# A helical minibinder against an Actinomycetes DUF4440 protein

The starting design was a helical minibinder of 69 residues, set against a DUF4440 domain-containing protein from Actinomycetes.

Target sequence: MPTSDDEITQLFRRFMQAWTDNDAVAFGACFTPDADYVSYDGTRATGRQALQDNHDRLFRGVLAGSALVGDLESVRHISEDVAVLHGTASVLMPWRSRLPGRRLSRQTLTLVRTGQGWRITALHNGRVRPVTIPDPGAFPSRMSHAMSRAGRRLGMGRGRRAQDGSGAPETTPATATAATPRRDAAL

Starting binder: MDLEDVTTDEEAVHEIADEGIDAVFYGGGEGFREAILYFSPEVVREAMERLKKHMLAEQLDQLYRSARR

Structure prediction before any mutation:
Amino acid sequence: MPTSDDEITQLFRRFMQAWTDNDAVAFGACFTPDADYVSYDGTRATGRQALQDNHDRLFRGVLAGSALVGDLESVRHISEDVAVLHGTASVLMPWRSRLPGRRLSRQTLTLVRTGQGWRITALHNGRVRPVTIPDPGAFPSRMSHAMSRAGRRLGMGRGRRAQDGSGAPETTPATATAATPRRDAAL
Amino acid sequence: MDLEDVTTDEEAVHEIADEGIDAVFYGGGEGFREAILYFSPEVVREAMERLKKHMLAEQLDQLYRSARR
């Protein structure tokens, strides 16, 4: 019998291939009946039928001839029957032969094991926009220290970076996005 | 998007076309507007020709007019 990792890998490949075939029924079959699908822009479709109908319309219109290209990046098992997959699956339009890097998209997939095998029960799509999180104490103000000395008449902490909503860098972002995948096609 | 990094007409056509698809697929249109205002009319026209194969003429016309407003 194939392992769960083998079955999950095959599910990811079927998901990618169904899109590349522009086959909305096969695409929808990769999902559970109650699956959630969140697009790049945060729009959410609830249920297999809704996401299937949406993709059928897309494949007959604006996404006609598009492919999904990308790589499975990781699978983490929460339990015997629940897993989280990260992968890149980016839309390649028919006028492109290679994905521009700015079109790279990464997904988080929540997978569940059903009586008919593994299925996607939630998908979240995001466009990859890497940011660099500075180390504490490596602020541009240190590099501009000479300028600050010249302008220290101001008598102020003009640390623009740390106080906006962006000032709370993710302490979790193993971000270093070291796991940023190879570039794949997208839109 | 950094339009300054686009250095050939063919790439510019592809960028405009991609942005047109995004505008219809995801809504919005700011990226499409920026691209059609940045690149030459000849490049924009070619991108619009490619987009005609992927959406209704009325839809494309509405996208274009909205972006020019």

All structures described here were generated by computer, and every effect on binding was predicted from them rather than measured.

Helix 1 of the binder supplied most of the interface. Its acidic residues faced target arginines: E11 paired with R96, E15 with R96 and R102, D18 with R96 and R103, and D22 with R103 and R127. Binder H14, A17 and I21 gathered around target W95, to which D18 also made a hydrogen bond. Farther along, binder F25 lay against target leucines, and binder Y26 against a loop carrying target Y40. From helix 3, binder H54 reached target V62, A64 and W95.

Each design was made from, and compared with, the best sequence up to that point, called the template.

## The binding face of helix 1

The E11→M design was assessed, and the predicted effect was detrimental. Binder E11 had formed a salt bridge with target R96, whereas the methionine design could not be placed reliably on the target. Methionine has a similar reach but no charge, so loss of the ion pair was a plausible cause.

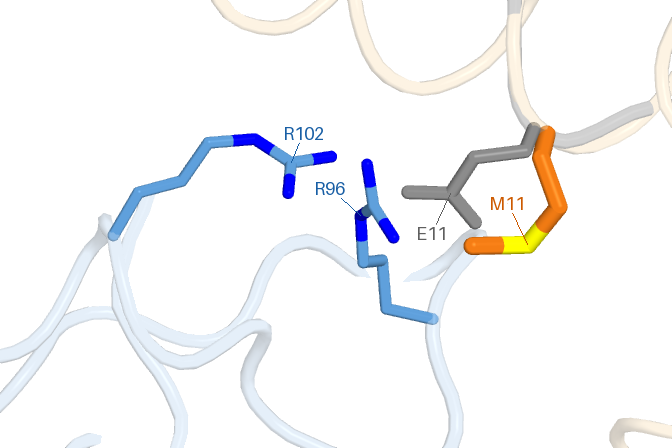
E11→M laid onto the template's pose near target R96 and R102, with the old side chain gray, the new one orange and target residues blue. These views use one predicted model apiece and draw its polar contacts as dashes; the text goes by what most predictions agree on, which may be fewer bonds.

Set against the template, the I21→L design was predicted to be inferior. Binder I21 had nestled among target V62, M93 and W95; with leucine, no dependable arrangement emerged. The two residues are equal in size and similarly nonpolar, which suggested that this site was sensitive to where the side chain branched.

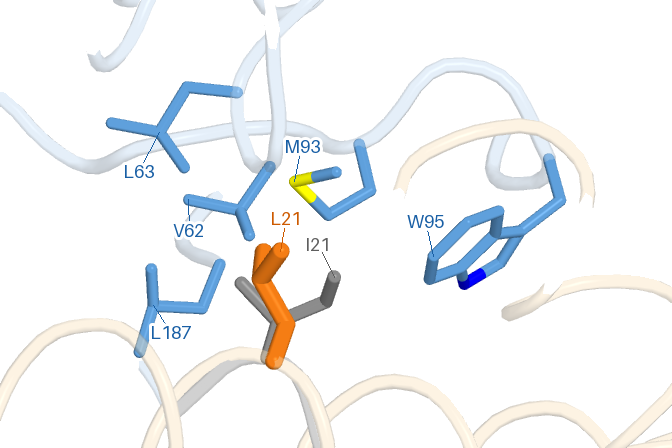
I21→L laid onto the template's pose, with target V62, L63, M93 and W95.

The modelling gave reason to expect that F25→Y made binding stronger. Binder F25 had touched target L58, L63 and L187, and tyrosine kept the contacts with L58 and L63. As the binder shifted, its L56 met target G61, and its Q59 settled against target V62 and hydrogen-bonded to that residue's backbone. A bond between the backbones of binder H54 and target V62 was lost. The gain may have come from this reseating, since the new hydroxyl had no evident partner. This design became the template.

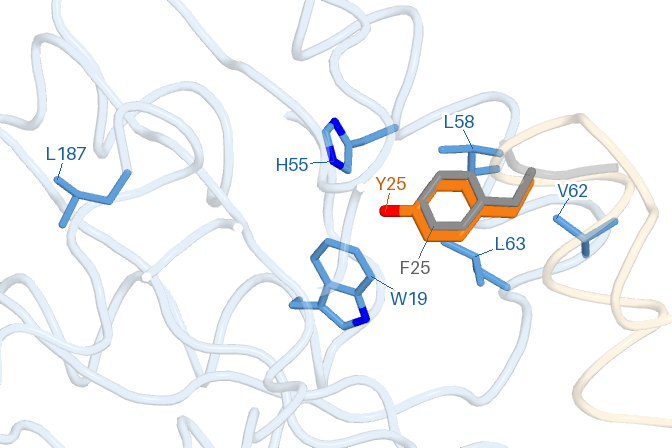
F25→Y among target W19, H55, L58, L63 and L187.

## Around target V62, W95 and Y40

For H54→D, the computed call was binding greatly weakened relative to the template. Binder H54 had hydrogen-bonded to the backbone of target V62 while resting against V62, A64 and W95. The aspartate design found no convincing placement. A short carboxylate would be expected to suit this largely nonpolar site poorly, and it cannot donate a hydrogen bond as histidine can.

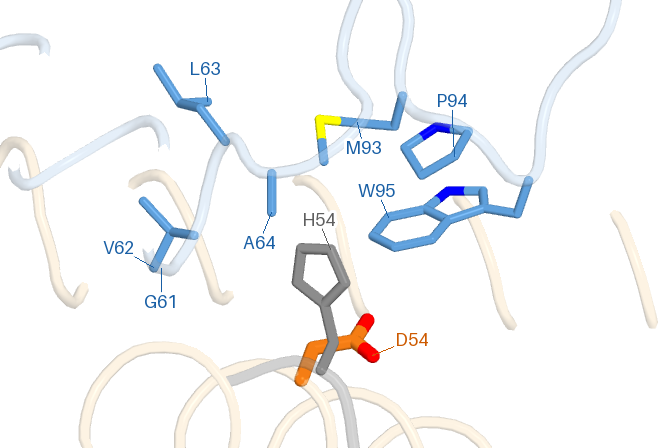
H54→D laid onto the template's pose, with target V62, A64 and W95.

The H54→W design behaved in the model as a severely compromised binder. Its position on the target was uncertain, so nothing could be seen to replace the histidine's contacts. Tryptophan retains an aromatic ring and an NH donor, but it was probably too bulky, or held its donor in the wrong place.

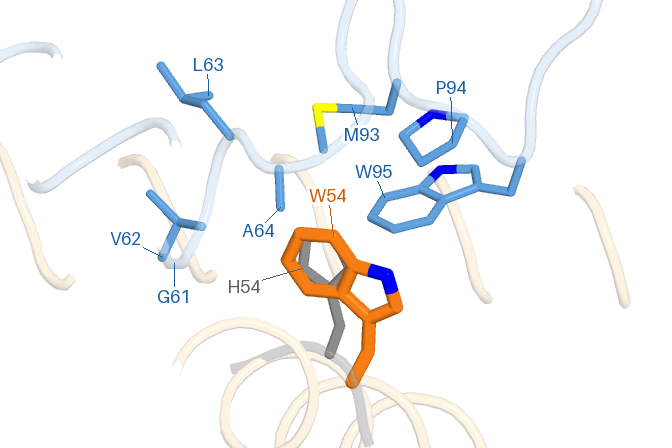
H54→W laid onto the template's pose, with target G61 to A64 and M93 to W95.

Following Y26→R, the binder was expected to hold the target far less tightly. In the template, binder Y26 had leaned on target Y40; the arginine design had no well-defined fit. Besides removing a ring, the mutation put a positive charge in the neighborhood of target R127, where repulsion was a reasonable inference.

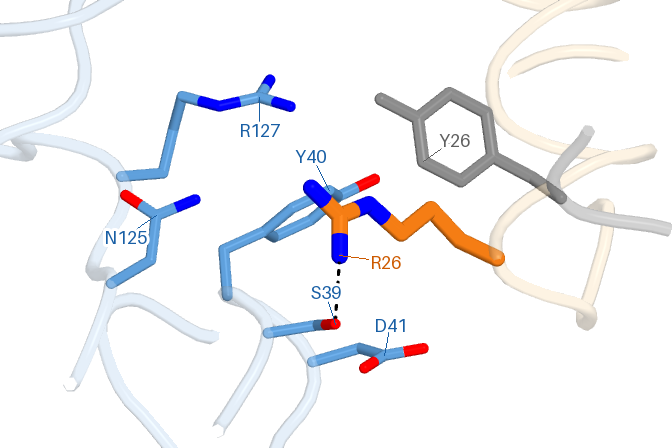
Y26→R beside target Y40, D41 and R127.

H14→Y and A17→G were assessed together, and the predicted verdict was strongly detrimental. Binder H14 had lain against target W95 and R96, and binder A17 against W95, but the double mutant could not be seated with any certainty. Tyrosine may have crowded the site, while glycine removes a methyl group and tends to destabilize helices. Their effects could not be separated.

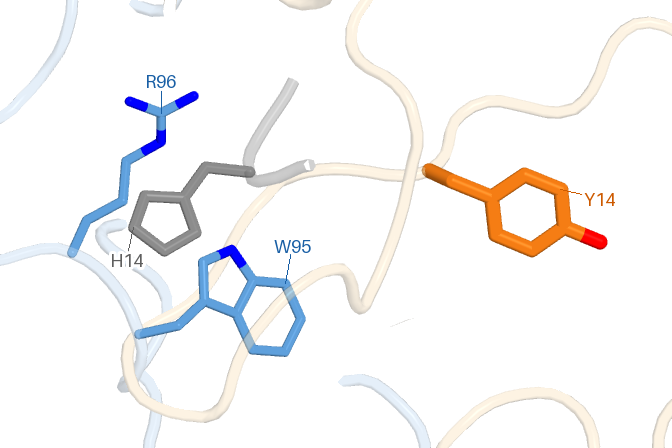
H14→Y from the double mutant, laid onto the template's pose beside target W95 and R96.

When the I21→V design was compared with the template, its computed binding was superior. Valine kept the contacts with target V62, M93 and W95, and the binder adjusted its position. Like isoleucine, and unlike leucine, valine branches at the β-carbon. The site appeared to prefer that shape, perhaps with the smaller version allowing an easier fit. V21 joined Y25 in the template.

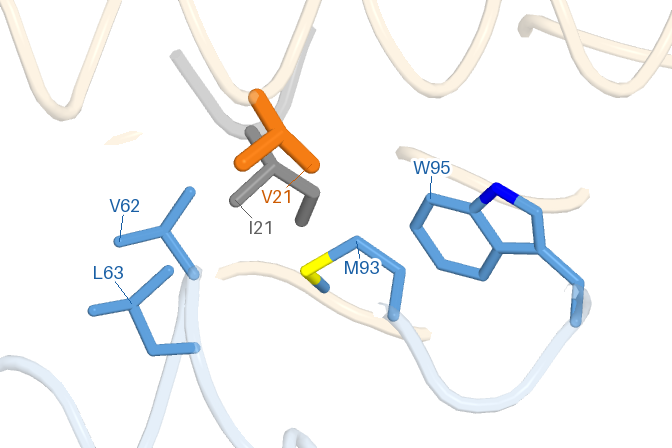
I21→V among target V62, L63, M93 and W95.

## Helix 2 and the contacts near target G61

With G29→E and E30→Q combined, there was reason to expect weaker binding. Neither position, both in binder helix 2, made a lasting contact with the target before or after. Yet the binder moved: its H54 lost a hydrogen bond to the backbone of target G61, and its L56 left target R60 and G61. The effect seemed indirect, possibly a change in how helix 2 began, and could not be assigned to either mutation.

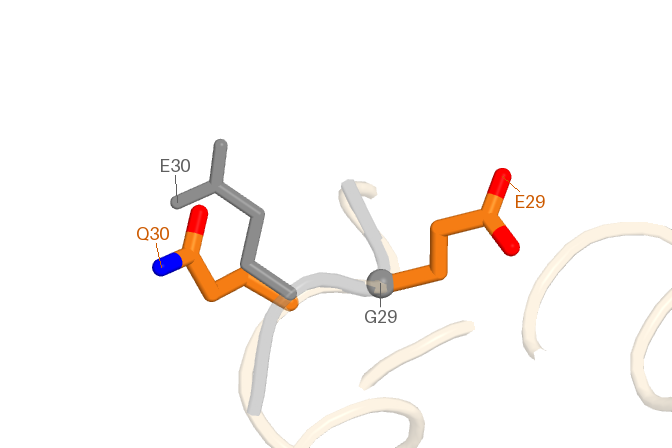
G29→E and E30→Q, with the old binder laid onto the new pose and no target residue near enough to draw.

The prediction for L56→Y was binding weakened relative to the template. L56, in a binder loop, had rested on target R60 and G61, but tyrosine found no stable partner. Binder H54 exchanged its side-chain hydrogen bonds to the backbone of target G61 and V62 for a backbone-to-backbone bond with V62, and binder Q59 drew away from G61. A new contact between binder Y26 and target D41 apparently did not compensate. Leucine may have helped keep this edge of the binder aligned.

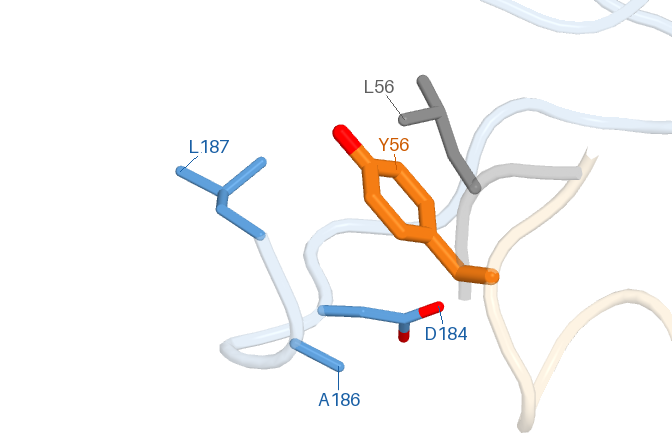
L56→Y, with the old binder laid onto the new pose and target D184, A186 and L187 drawn.

As modelled, the H54→S design was a badly compromised binder. Binder H54 had bonded to the backbone of target G61 and V62 and touched V62, A64 and W95; serine yielded no trustworthy complex. Its hydroxyl can form hydrogen bonds, but the side chain was probably too short to span the site. Taken with aspartate and tryptophan, it suggested that histidine offered the needed size and bonding geometry together.

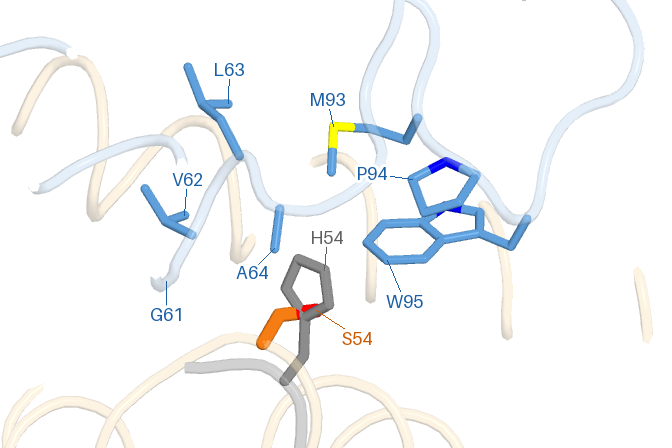
H54→S laid onto the template's pose, with target G61, V62, A64 and W95.

## Target W95 and the arginine patch

After A17→M, the binder was predicted to grip the target more tightly. Both alanine and methionine touched target W95, and although the binder shifted, the position gained no new partner. The longer, flexible side chain plausibly covered the indole ring more fully, and methionine sulfur often sits favorably against aromatic rings. M17 was carried into the template.

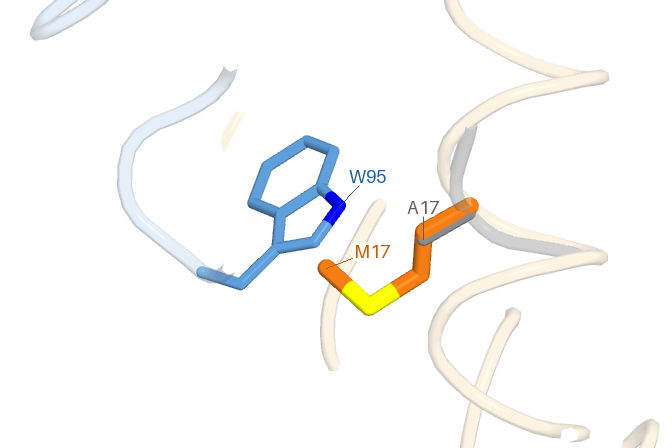
A17→M beside target W95, with the old binder laid onto the new pose.

On assessment, Y26→E was predicted to be inconsequential. Glutamate preserved the contact with target Y40 and added a salt bridge to target R127, while binder D18 lost its close packing against target R103. Gains and losses may have cancelled. Since glutamate was tolerated where arginine was not, charge seemed to matter more here than the ring. The template kept Y26.

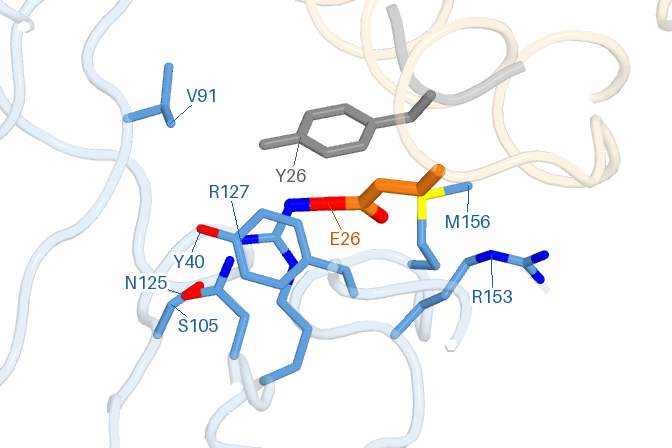
Y26→E with target Y40, V91, N125 and R127.

Set beside the template, the D22→Y design was far inferior in predicted binding. Binder D22 had formed salt bridges with target R103 and R127, and with tyrosine no reliable binding mode remained. A bulky neutral ring probably both crowded these arginines and deprived them of a countercharge.

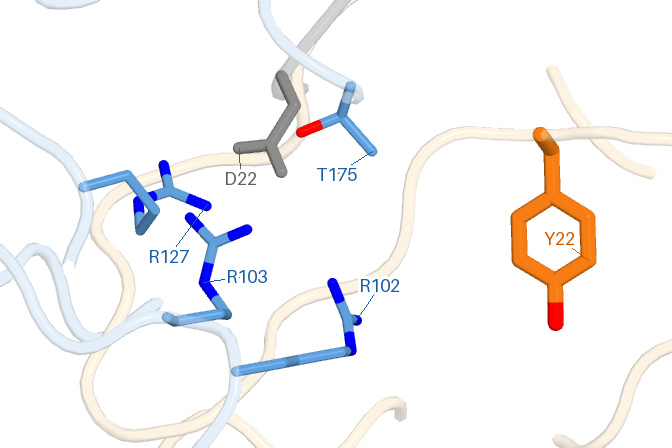
D22→Y laid onto the template's pose, with target R102, R103 and R127.

There were grounds to expect that E19→R and L37→A together strengthened binding. Binder E19 had touched target R102 and formed a salt bridge with it, whereas R19 placed a positive charge close to that same arginine. Position 37, in binder helix 2, had no persistent target contact as either leucine or alanine. The binder shifted, but the contacts did not explain the gain, and neither mutation was tried alone. Both entered the template.

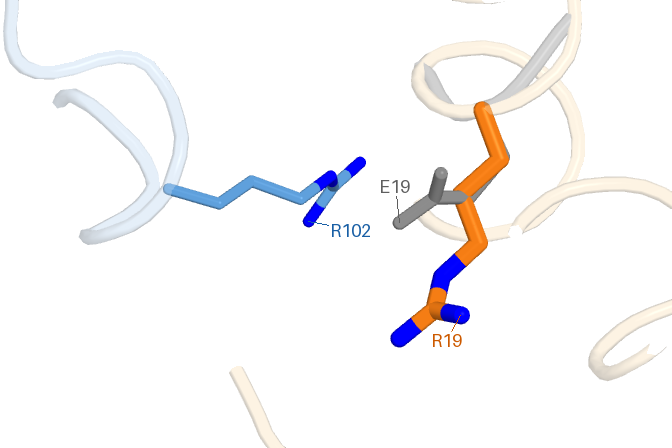
E19→R from the double mutant beside target R102, with the old binder laid onto the new pose.

## The margins of the interface

For E11→D with Y26→R, the computed call was a large loss of binding. In this template, binder E11 no longer held a steady contact, and aspartate only grazed target R96. Binder Y26 had lain against target Y40 and R103; arginine retained only Y40, and the binder took up a different pose. Y26→R was the likelier cause, given its earlier effect alone, though a contribution from E11→D could not be excluded.

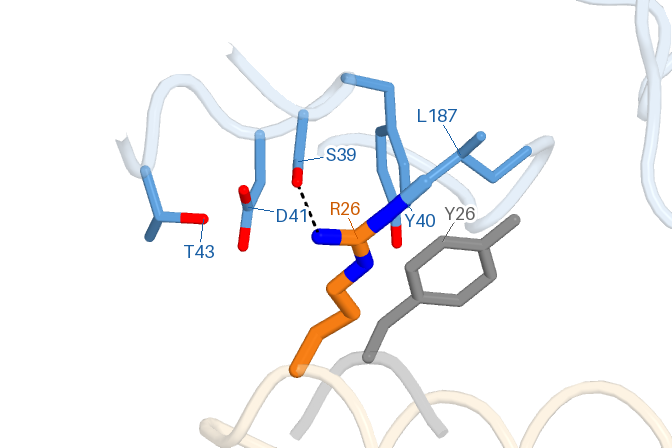
Y26→R from the double mutant near target S39, Y40 and D41, with the old binder laid onto the new pose.

The G28→E design behaved, in prediction, as a binder equivalent to the template. G28, in a binder loop, had made no consistent contact. Glutamate formed salt bridges with target R127 and R129, and a shift brought binder D22 against target R102. Ion pairs at an exposed edge often barely repay the cost of shedding water, which may have been the case here. The mutation was not retained.

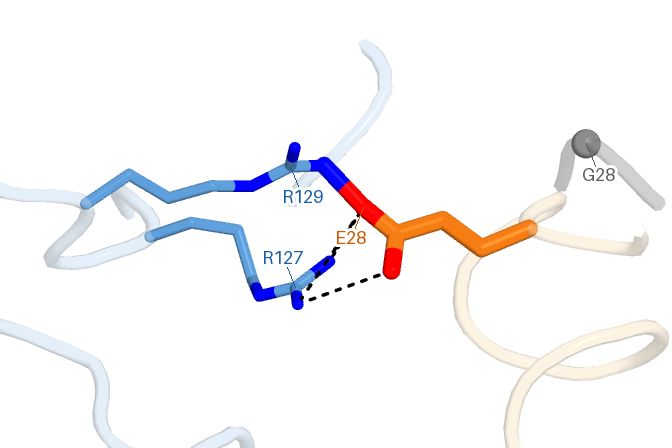
G28→E with target R127 and R129.

Following A57→P, the binder was expected to bind about as tightly as the template. Neither residue at this position in binder helix 4 engaged the target, although the binder moved and its Y25 reached target L187. Proline is often tolerated at the start of a helix, which could explain the lack of a penalty. The template kept A57.

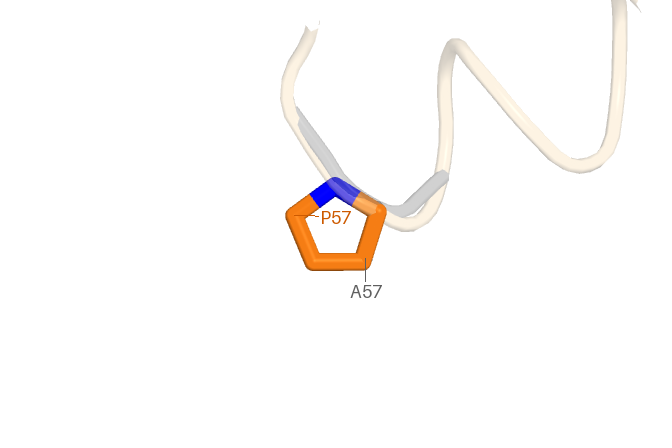
A57→P, with the old binder laid onto the new pose and no target residue near enough to draw.

## The interface as a whole

The best design of the series carried A17→M, E19→R, I21→V, F25→Y and L37→A. Its predicted binding was far better than that of the starting design, and its interface was modelled with confidence.

Final binder: MDLEDVTTDEEAVHEIMDRGVDAVYYGGGEGFREAIAYFSPEVVREAMERLKKHMLAEQLDQLYRSARR

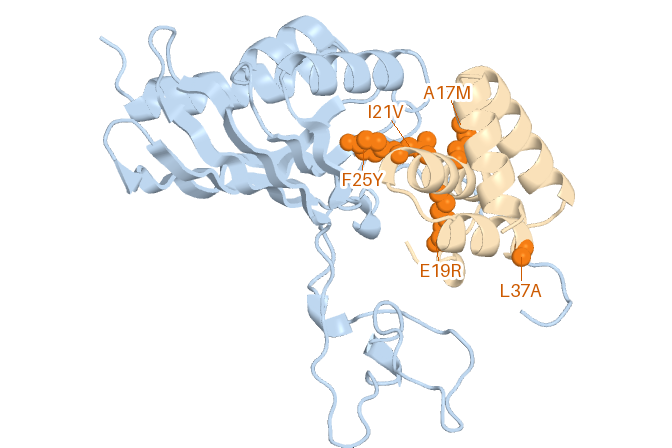
The final complex, with the target pale blue, the binder pale orange and the side chains that differ from the start as orange spheres.

The predictions favored a binder that fitted closely around target W95 and V62. Methionine was preferred to alanine at binder position 17, and small, β-branched valine to isoleucine or leucine at 21, with H14 also lying against W95. Tyrosine was preferred to phenylalanine at 25, against target L58 and L63. Histidine at 54 combined packing with hydrogen bonds to the target backbone, and binder L56 and Q59 supported it along target R60 to V62.

Beside this patch, the favored designs met target R96, R102 and R103 with acidic side chains at binder positions 15, 18 and 22, of which only D22 was tested by mutation. Position 26 accepted tyrosine or glutamate. More charge pairing was not automatically better: extra salt bridges from positions 26 and 28 brought no predicted gain, and the best design had given one up at 19.

The predictions argued most strongly against replacing binder H54, putting a bulky neutral ring at 22, placing arginine at 26, or combining tyrosine at 14 with glycine at 17. They also disfavored methionine at 11, leucine at 21, tyrosine at 56, and the paired mutations at 29 and 30.